Mutating an antibody Fv against a SlmA-like domain protein

The target was a tetracycline repressor SlmA-like C-terminal domain-containing protein, and the sequence used may represent just one domain of it.

Target sequence: MTTAAAELETEVRRLRIRIISLTTAQLDEAAPPAASRRAAIREALTEFSQVGSEARPVPELADQNLADQVVVLLEHGLRSARTLPEPDRENRIDTLTEAAVRLRRTLA

The site was mostly helical. It included an acidic group of target residues (Glu7, Glu90, Asp94 and Glu98), a basic group (Arg102, Arg104 and Arg105), and a loop carrying Pro32 and Pro33.

Starting Fv: VH: QVQLVQSGAEVKKPGASVKVSCKAFGYIFTDSPMHWVRQAPGQGLEWVGWIRPDSGRTNYAQKFQGRVTMTRDTSISTAYMELSRLRSDDTAVYYCARKDTEKSIMDIWGQGTMVTVSS VL: DIQMTQSPSSVSASVGDRVTIACRASESIIQYLNWYQQRPGKAPQLLIYAASKLQSGVPSRFSGSGSGTDFTLTINSLQPEDFATYYCQQDYRRPYTFGGGTKLEIK

Structure prediction before any mutation:
């Protein structure tokens, strides 16, 4: 039986693979309404923190760190959700999955 | 060819339950979430919820929580939506729709099942 | 819940006309807006996703634009088969709400 956590982890792996595959030129390409794929990723990191990390500021790091930042914030959000009682736990995890899928669609 | 085929029209009395089926053809049933959307006569579309066929996990719009149950049978690639304690304002066409996982869009819809609730 | 408001509720136009339909979200949905066509007695069919991307098999006379809260569907050179009701839908967050619809009638 696939859990909500397992579904989120699948989307985390998909995002990591996608972001690692992007060249600097591809990161610079427009991803409307975001100015670039890079900007879209940074906007998503802010959203992941809002949902899963109490909106802690996300440091702006070099491009080579973008995939790791996505993984760290989504995995932290998952760990944080596990401290919640149901149905809040499952709802939080599914909200993070929703956000991860939105980013993957933008980066396609 | 990818297709969703739904069960036939139903007439029910208030207080009864209805179970609508949706059989998938031409794709791997467990790969994609199945959504349910309804449409009252002469009115717009309303999202009811989704089921993930691989896990059986569901998510329902708050309006239907407590009255709707979505299930599936993976051996026959069929999703089900059951609505209980029916009332006249549940009269609608009920659609199933597959959500494509790559684009995250409802790209394939069933033909719809008319459910009429009347005394 | 994110409310989706369509205008106009109906429009009457002739073959060959250009028609625009507006959709407004009660809060930003970025570009996570879909457009559907529903012909009488039929299931909805996806036309546009991600505000502006044309679904496979959809004629190029259909186009979508907008981001944030304000979106437009445009039909250039209206054809007789375009008689239908058109719905916008946000797929930004649950519950995935639809606009009230715009019925397109041919004169």
């Amino acid at each position: 039986m696939t859990t909500a956590a397992a579904e989120l982890e699948t989307e985390v792996r998909r995002l990591r693979i996608r972001i690692i595959s992007l060249t600097t030129a591809q990161l610079d390409e427009a991803a409307p309404p975001a100015a670039s794929r890079r900007a879209a990723i940074r906007e998503a990191l802010t959203e992941f923190s809002q949902v899963g990390s109490e909106a802690r500021p996300v440091p702006e790091l070099a491009d080579q760190n973008l995939a790791d930042q996505v993984v760290v914030l989504l995995e932290h959000g998952l760990r944080s959700a596990r401290t919640l009682p149901e149905p809040d736990r499952e709802n939080r995890i599914d909200t993070l999955t929703e956000a991860a899928v939105r980013l993957r669609r933008t980066l396609a | 060819q990818v297709q969703l085929v739904q069960s036939g029209a139903e007439v029910k009395k208030p207080g009864a339950s209805v179970k609508v089926s949706c059989k998938a053809f031409g794709y791997i049933f467990t790969d994609s979430p199945m959504h349910w959307v309804r449409q009252a006569p002469g009115q717009g579309l309303e999202w009811v919820g989704w089921i993930r066929p691989d896990s059986g996990r569901t998510n329902y719009a708050q309006k239907f929580q407590g009255r709707v149950t979505m299930t599936r049978d993976t051996s026959i690639s069929t999703a089900y939506m059951e609505l209980s304690r029916l009332r006249s304002d549940d009269t609608a066409v009920y659609y199933c729709a597959r959500k494509d996982t790559e684009k995250s869009i409802m790209d394939i819809w069933g033909q719809g099942t008319m459910v009429t609730v009347s005394s | 819940d994110i409310q989706m408001t369509q205008s106009p509720s109906s429009v009457s136009a002739s073959v060959g006309d250009r028609v625009t339909i507006a959709c407004r979200a009660s809060e930003s949905i970025i570009q996570y807006l879909n457009w559907y066509q529903q012909r009488p007695g039929k299931a909805p069919q996806l036309l546009i996703y991600a505000a502006s991307k044309l679904q496979s098999g959809v004629p190029s006379r259909f186009s979508g634009s907008g981001s944030g809260t304000d979106f437009t569907l445009t039909i250039n050179s209206l054809q007789p088969e375009d008689f239908a009701t058109y719905y916008c839908q946000q797929d930004y967050r649950r519950p995935y709400t639809f606009g009230g619809g715009t019925k397109l009638e041919i004169k």

All structures and binding changes described here came from a computational model and were not observed experimentally. Numbering is sequential along each chain, so it may differ from standard antibody schemes. Binder residues are marked VH or VL, and residues without either label belong to the target. Each round began from the running best, initially the starting Fv.

1. With VH Arg57His and VL Gln31His/Arg93Tyr, the modelled interface deteriorated sharply. VH Arg57, in CDR-H2, had formed salt bridges with target Glu7, Glu90 and Asp94 while resting against Thr3 and Ala4. VL Gln31 had touched Pro33 and hydrogen bonded to Thr106, whereas VL Arg93 had only grazed the target. The variant could not be placed reliably. A shorter, mostly neutral histidine seemed a poor substitute among three carboxylates, although that mutation was not tested alone.

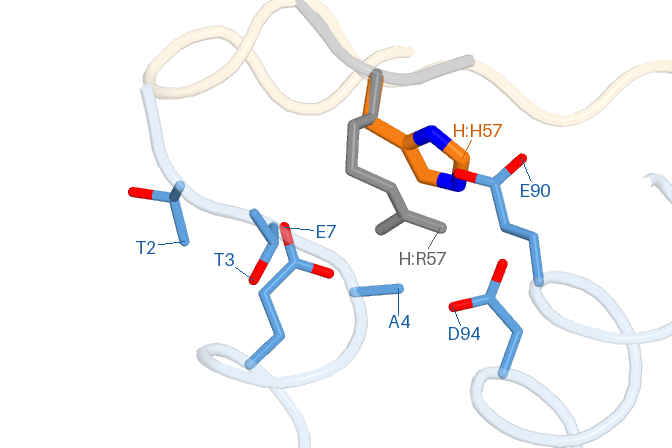
VH Arg57His is overlaid on the earlier pose near target Glu7, Glu90 and Asp94, with the old side chain gray, the new one orange and target residues blue. The close-ups each come from a single predicted structure, whose polar contacts are dashed; the discussion ignores those that don't recur across predictions.

2. VH Lys103His and VL Tyr32Leu/Arg94Leu caused a large deterioration in the modelled interface. VL Arg94, in CDR-L3, had paired with target Asp94 and Glu98 and hydrogen bonded to Thr95. VL Tyr32 had lain against Arg102 and Arg105, and VH Lys103 had made a backbone hydrogen bond with Arg105. No dependable pose emerged. Leucine cannot replace an arginine's salt bridges, which made VL position 94 one plausible source of the loss.

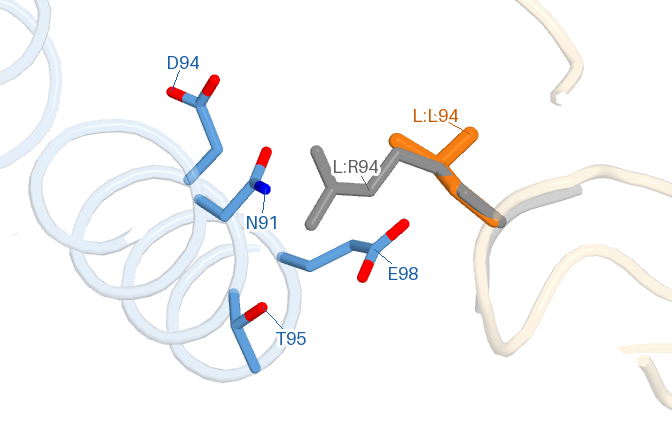
VL Arg94Leu is overlaid on the earlier pose beside target Asn91, Asp94, Thr95 and Glu98.

3. This round combined VH Ser55Asp/Lys103Phe with VL Asp91Tyr, and the modelled interface deteriorated badly. VL Asp91 had supplied a salt bridge from CDR-L3 to target Arg105, the residue also held by the backbone bond of VH Lys103. VH Ser55 had touched Thr2. The new arrangement was uncertain, but removing a negative charge from the basic patch and adding one near the acidic patch could both have hurt.

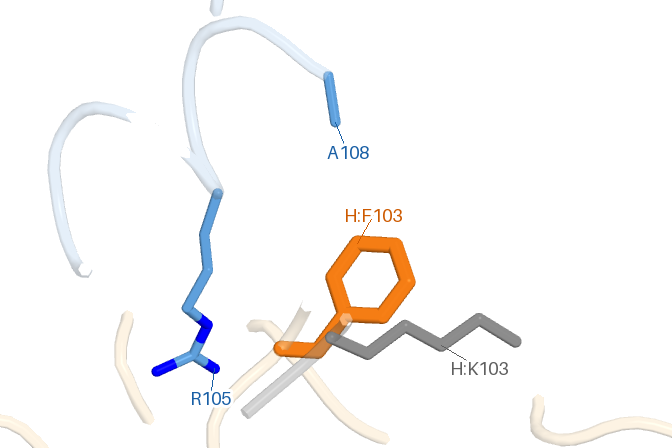
VH Lys103Phe is shown on the earlier pose with target Arg105 and Ala108.

4. VL Tyr32Val alone improved the modelled interface and became the running best. In CDR-L1, the tyrosine had contacted target Arg102 and Arg105 and hydrogen bonded to Thr106 and the Arg102 backbone. Valine kept only the packing against Arg102. Elsewhere, VH Trp50 met Asp94, VH Asp54 gained a hydrogen bond to Thr2, and framework VL Ser67 reached Pro32, while some packing against Thr2, Thr3 and Pro33 disappeared. Because the mutated position itself lost contacts, the benefit may have come from a small resettling of the Fv.

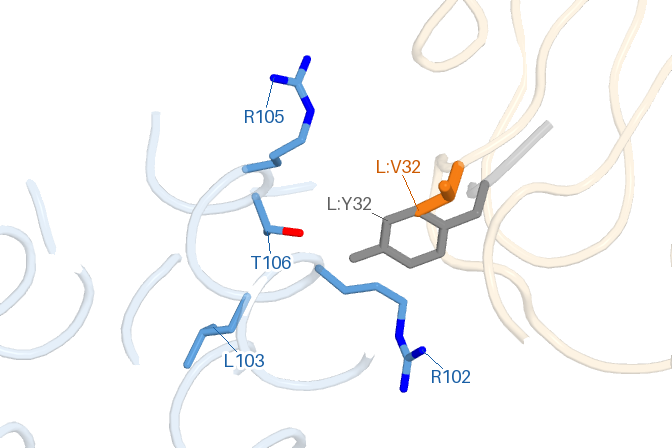
VL Tyr32Val is shown with target Arg102, Arg105 and Thr106.

5. After VL Ile30Trp/Tyr92Glu/Arg94Pro, the modelled interface deteriorated severely. VL Ile30 had rested on target Pro33, VL Tyr92 had held Arg102 through packing and a backbone hydrogen bond, and VL Arg94 had engaged Glu98 through both a salt bridge and a backbone bond. There was no trustworthy pose to inspect. Proline lacks both the charge and the backbone NH of arginine, so it was a reasonable suspect, though the other mutations may have contributed.

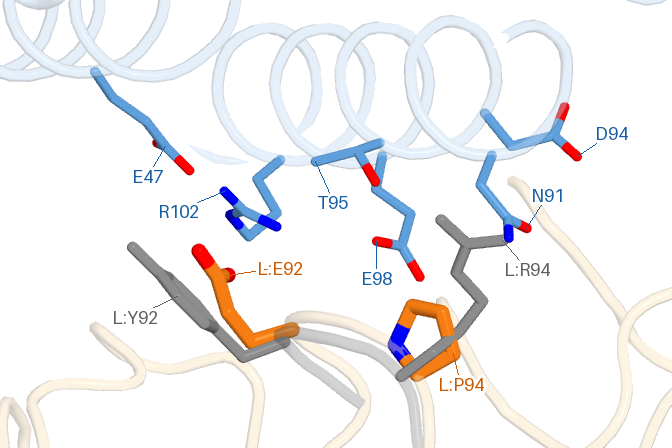
VL Tyr92Glu/Arg94Pro is overlaid on the earlier pose near target Asp94, Glu98 and Arg102.

6. VH Lys103Trp/Ser104Gln with VL Ile30Val also made the modelled interface deteriorate greatly. Both of the original CDR-H3 residues had contacted target Arg105, the lysine through a backbone bond and the serine through packing, while VL Ile30 had met Pro33. Two larger neighbouring side chains might have disturbed the loop's fit, but the predicted complex was too uncertain to confirm this.

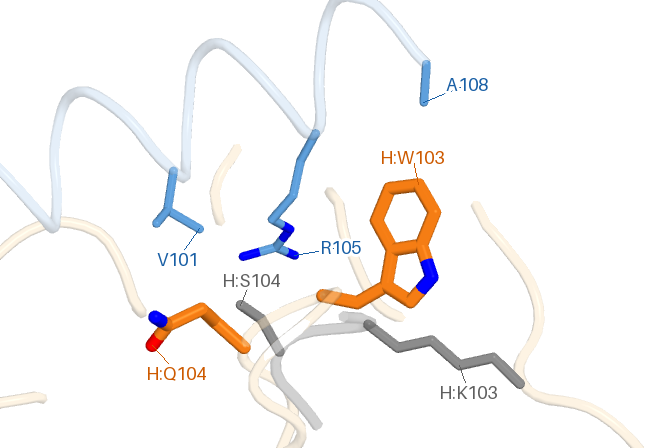
VH Lys103Trp/Ser104Gln appears with target Val101, Arg105 and Ala108.

7. The single mutation VL Tyr96Ile produced a steep deterioration of the modelled interface. This CDR-L3 tyrosine had lain against target Glu98 and hydrogen bonded to it, and with isoleucine the Fv had no reliable placement. A phenolic hydroxyl is a good donor to a carboxylate, and isoleucine offers neither that group nor the ring's reach. The result showed that the position mattered, without separating those two features.

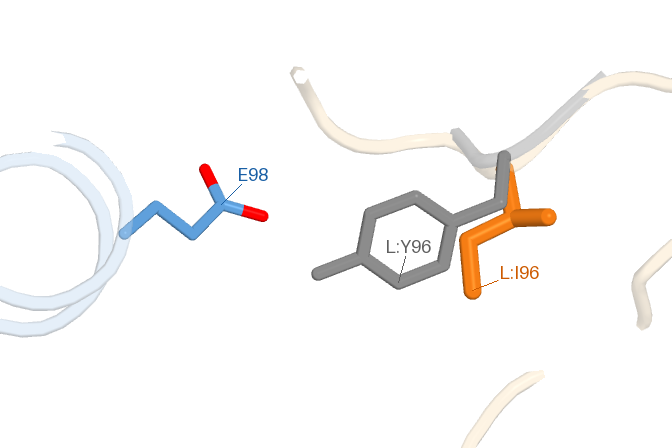
VL Tyr96Ile is overlaid on the earlier pose next to target Glu98.

8. With VH Ser104Asp alone, the modelled interface deteriorated. The serine had simply touched target Arg105. Aspartate kept that contact, added a salt bridge to the same arginine and reached Val101, but VL Arg94 lost its backbone hydrogen bond with Glu98. That loss, or the cost of stripping water from a carboxylate, may have outweighed the new pairing. The local contacts alone did not explain the result.

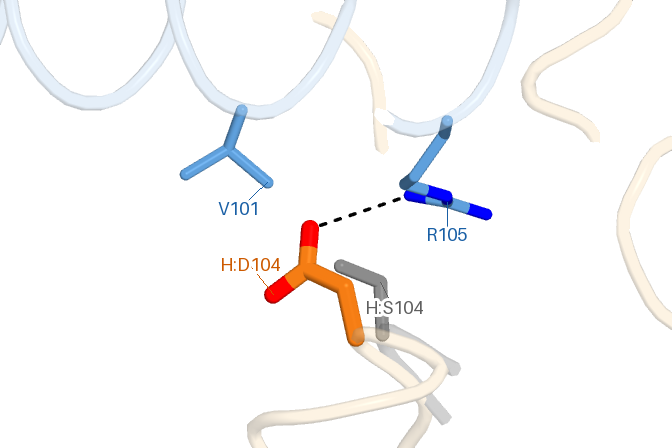
VH Ser104Asp is shown beside target Val101 and Arg105.

9. VH Ser55Asn/Arg57Tyr and VL Tyr92His led to a deterioration in the modelled interface, and the Fv adopted a different pose. Where VH Arg57 had bridged target Glu7, Glu90 and Asp94, the tyrosine now sat against Pro32 and Pro33, with VH Asn55 just brushing that loop. VL His92 contacted Ala25, whereas its predecessor had held Arg102. The shift suggested that the arginine's salt bridges helped set the orientation, although three positions had changed together.

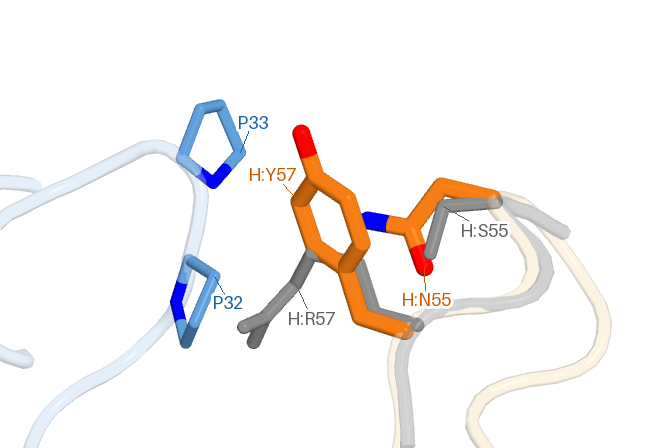
VH Ser55Asn/Arg57Tyr is shown near target Pro32 and Pro33, with the old binder overlaid on the new pose.

10. Next came VH Pro53Ser/Thr101Ser with VL Val32Phe. The modelled interface improved, and all three mutations entered the running best. VL Phe32 lay against target Arg105 as well as Arg102, as suits a flat ring beside arginine side chains. VH position 53 had no stable target contact before or after, and VH Ser101 only skimmed Arg14 and Arg104. Elsewhere, VH Ser55 gained packing with Thr2 and VH Arg57 with Thr3 and Glu7, while the contacts acquired in round 4 were lost. The ring was the most visible explanation, but altered VH loop geometry could also have helped.

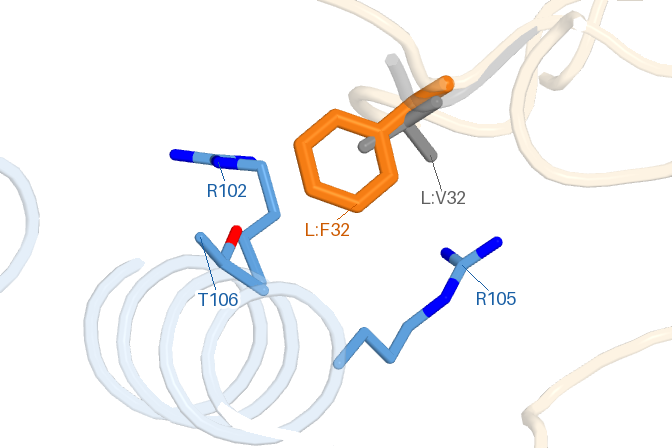
VL Val32Phe appears with target Arg102, Arg105 and Thr106.

11. When VH Lys103Trp was made on its own, the modelled interface deteriorated sharply. The backbone hydrogen bond with target Arg105 survived and the indole added packing against Ala108, while VL Arg94 lost a hydrogen bond to Asn91. These modest changes did not account for so large an effect. The lysine's charge or flexibility may have mattered to CDR-H3, and the same mutation could have contributed in round 6.

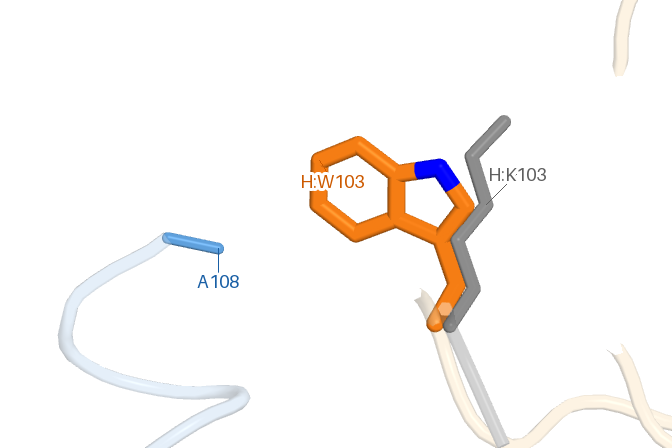
VH Lys103Trp is shown next to target Ala108.

12. VL Tyr92Phe left the modelled interface essentially unchanged, so the running best kept its tyrosine. Phenylalanine preserved both the packing and the backbone hydrogen bond with target Arg102. Farther away, VH Trp50 gained packing with Asp94 and VH Arg57 lost packing with Glu7. The hydroxyl at this CDR-L3 position therefore appeared dispensable.

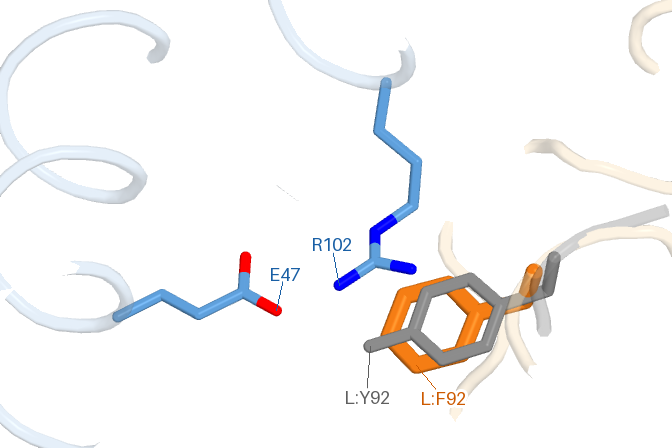
VL Tyr92Phe is shown with target Glu47 and Arg102.

13. Combining VH Arg52Tyr with VL Gln31Val/Arg94Gln brought a major deterioration of the modelled interface. VH Arg52 had formed a salt bridge with target Glu7, VL Arg94 had formed one with Glu98, and VL Gln31 had hydrogen bonded to Thr106. The variant found no convincing pose. Losing two positive charges facing the acidic surface was a likely cost, and valine also lacked the glutamine's polar group.

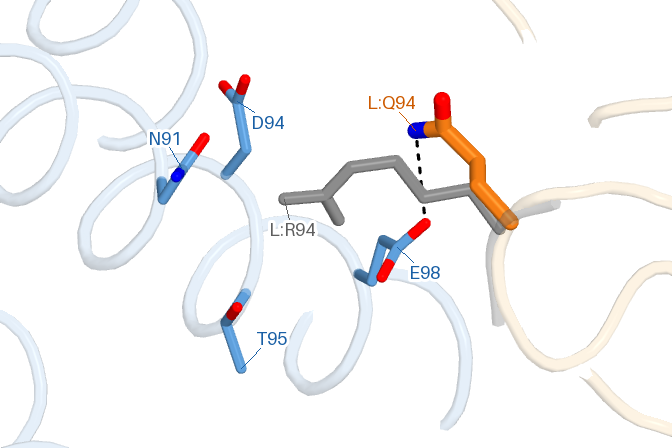
VL Arg94Gln appears among target Asn91, Asp94, Thr95 and Glu98.

14. VH Trp50His was enough to make the modelled interface deteriorate greatly. This CDR-H2 tryptophan had made only glancing contact with target Asp94. Histidine made no persistent contact, although VH Asn59 gained a hydrogen bond to Asp94. Target contacts offered little explanation, so the indole may instead have supported neighbouring binder side chains or loops.

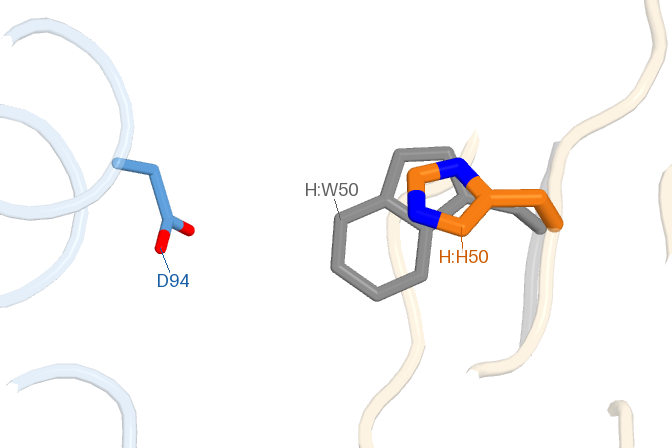
VH Trp50His is shown near target Asp94.

15. With VH Arg52Asn/Ser104Asp and VL Ile30Leu, the modelled interface improved, giving a new running best. VH Asn52 replaced the salt bridge to target Glu7 with a hydrogen bond, and VH Asp54 no longer sat close to that like charge. VH Asp104 lay against Val101 and Arg105 and paired with Arg104, while VL Leu30 kept the Pro33 contact. New backbone hydrogen bonds linked VH Ser101 with Arg14 and VL Asp91 with Arg105, although VH Arg57 lost packing with Glu90. The same aspartate had been unfavorable in round 8, where its salt bridge went to Arg105. Either its value depended on its surroundings or the accompanying mutations outweighed its cost.

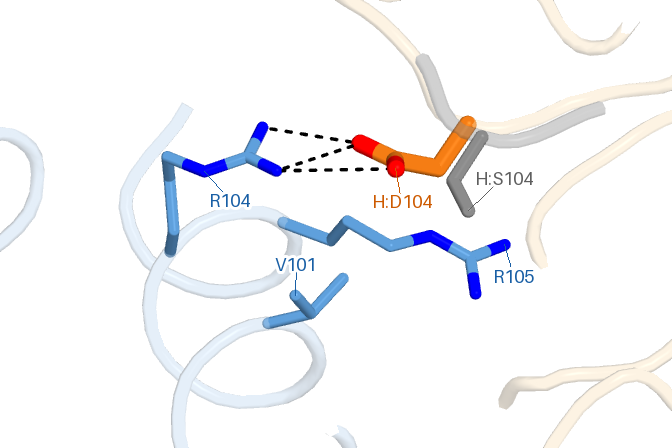
VH Ser104Asp is shown with target Val101, Arg104 and Arg105.

16. Under VH Asn52Arg/Asp104Gly and VL Arg94Thr, the modelled interface deteriorated heavily. VH Arg52 recovered its salt bridge with target Glu7, but VH Asp54 again sat close to that acid. VH Gly104 lost the Arg104 pairing and scarcely reached Arg105, and VL Thr94 retained only the backbone bond with Glu98. In addition, VH Lys99 approached the like-charged Arg105 and VH Ser101 lost its bond with Arg14. Poorer charge matching across both patches was a plausible cause.

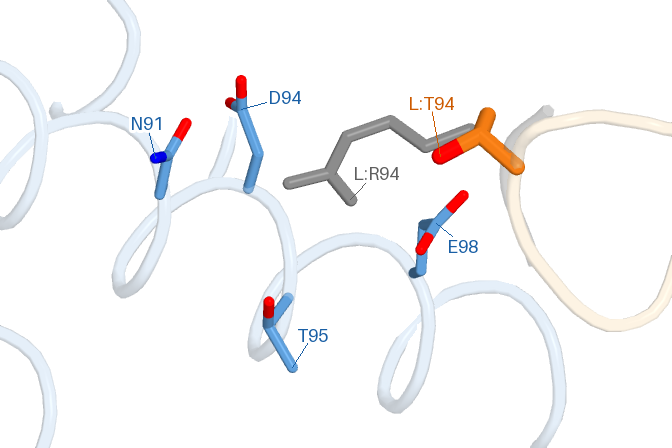
VL Arg94Thr appears with target Asn91, Asp94, Thr95 and Glu98.

17. VH Lys103Arg and VL Asp91Ile/Tyr96Trp resulted in a large deterioration of the modelled interface. VH Lys103 and VL Asp91 had both held target Arg105, and VL Tyr96 had hydrogen bonded to Glu98. The new contacts could not be assigned with confidence. Isoleucine necessarily removed the aspartate's salt bridge, and tryptophan may have been unable to place a donor where the tyrosine had.

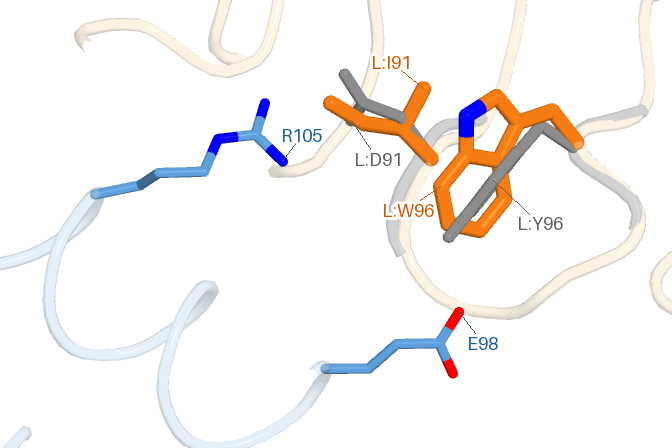
VL Asp91Ile/Tyr96Trp is overlaid on the earlier pose with target Glu98 and Arg105.

18. Following VH Trp50Val/Asp104Arg and VL Phe32Leu, the modelled interface deteriorated severely. VH Asp104 had paired with target Arg104, VL Phe32 had rested against Arg102 and Arg105, and VH Trp50 had lightly brushed Glu7. The pose was unresolved. Placing an arginine among target arginines probably introduced repulsion, though round 14 had shown that replacing the tryptophan could be costly by itself.

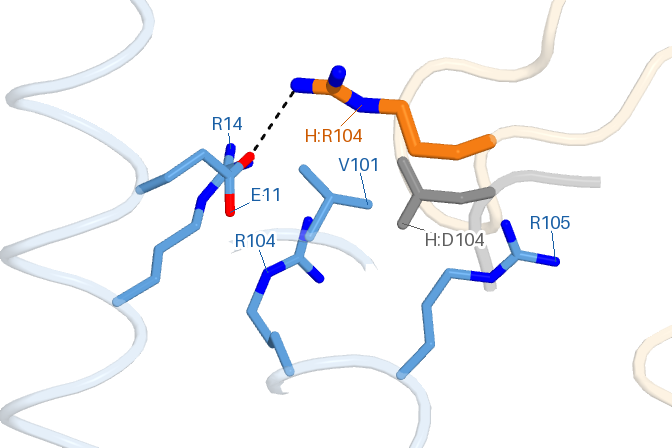
VH Asp104Arg is shown with target Arg14, Val101, Arg104 and Arg105.

The best design overall was the one from round 15, whose modelled interface was greatly improved over the start. It carried VH Arg52Asn/Pro53Ser/Thr101Ser/Ser104Asp and VL Ile30Leu/Tyr32Phe.

Final Fv: VH: QVQLVQSGAEVKKPGASVKVSCKAFGYIFTDSPMHWVRQAPGQGLEWVGWINSDSGRTNYAQKFQGRVTMTRDTSISTAYMELSRLRSDDTAVYYCARKDSEKDIMDIWGQGTMVTVSS VL: DIQMTQSPSSVSASVGDRVTIACRASESILQFLNWYQQRPGKAPQLLIYAASKLQSGVPSRFSGSGSGTDFTLTINSLQPEDFATYYCQQDYRRPYTFGGGTKLEIK

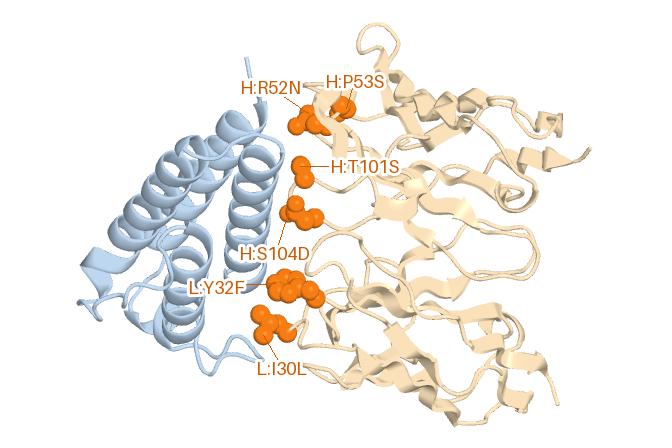
The whole final complex is shown with the target pale blue, the binder pale orange and the side chains that differ from the start as orange spheres.

For this target, the predictions favored a binder that matched each charged patch separately. On the acidic side, that meant long, positive side chains, with VH Arg57 reaching Glu7, Glu90 and Asp94, and VL Arg94 reaching Glu98. VL Tyr96 supplied a hydrogen bond to Glu98, and a neutral, polar VH Asn52 sufficed beside Glu7. On the basic side, the best design placed VL Asp91 against Arg105 and VH Asp104 against Arg104, though the latter was favored only in combination. Support for the two binder arginines and VL Asp91 also came from contacts and grouped mutations, whereas VL Tyr96 was tested alone.

Around those charges, the predictions favored valine or phenylalanine at VL position 32 and accepted either tyrosine or phenylalanine at VL position 92, all against target Arg102. The best design also kept an aliphatic residue at VL position 30 against Pro33 and a polar VL Gln31 by Thr106. The predictions argued against neutralizing the central charged residues, putting tryptophan at VH position 103, or shrinking VH Trp50 or VL Tyr96. An added contact did not guarantee a predicted gain, and a residue with little target contact was not necessarily safe to replace.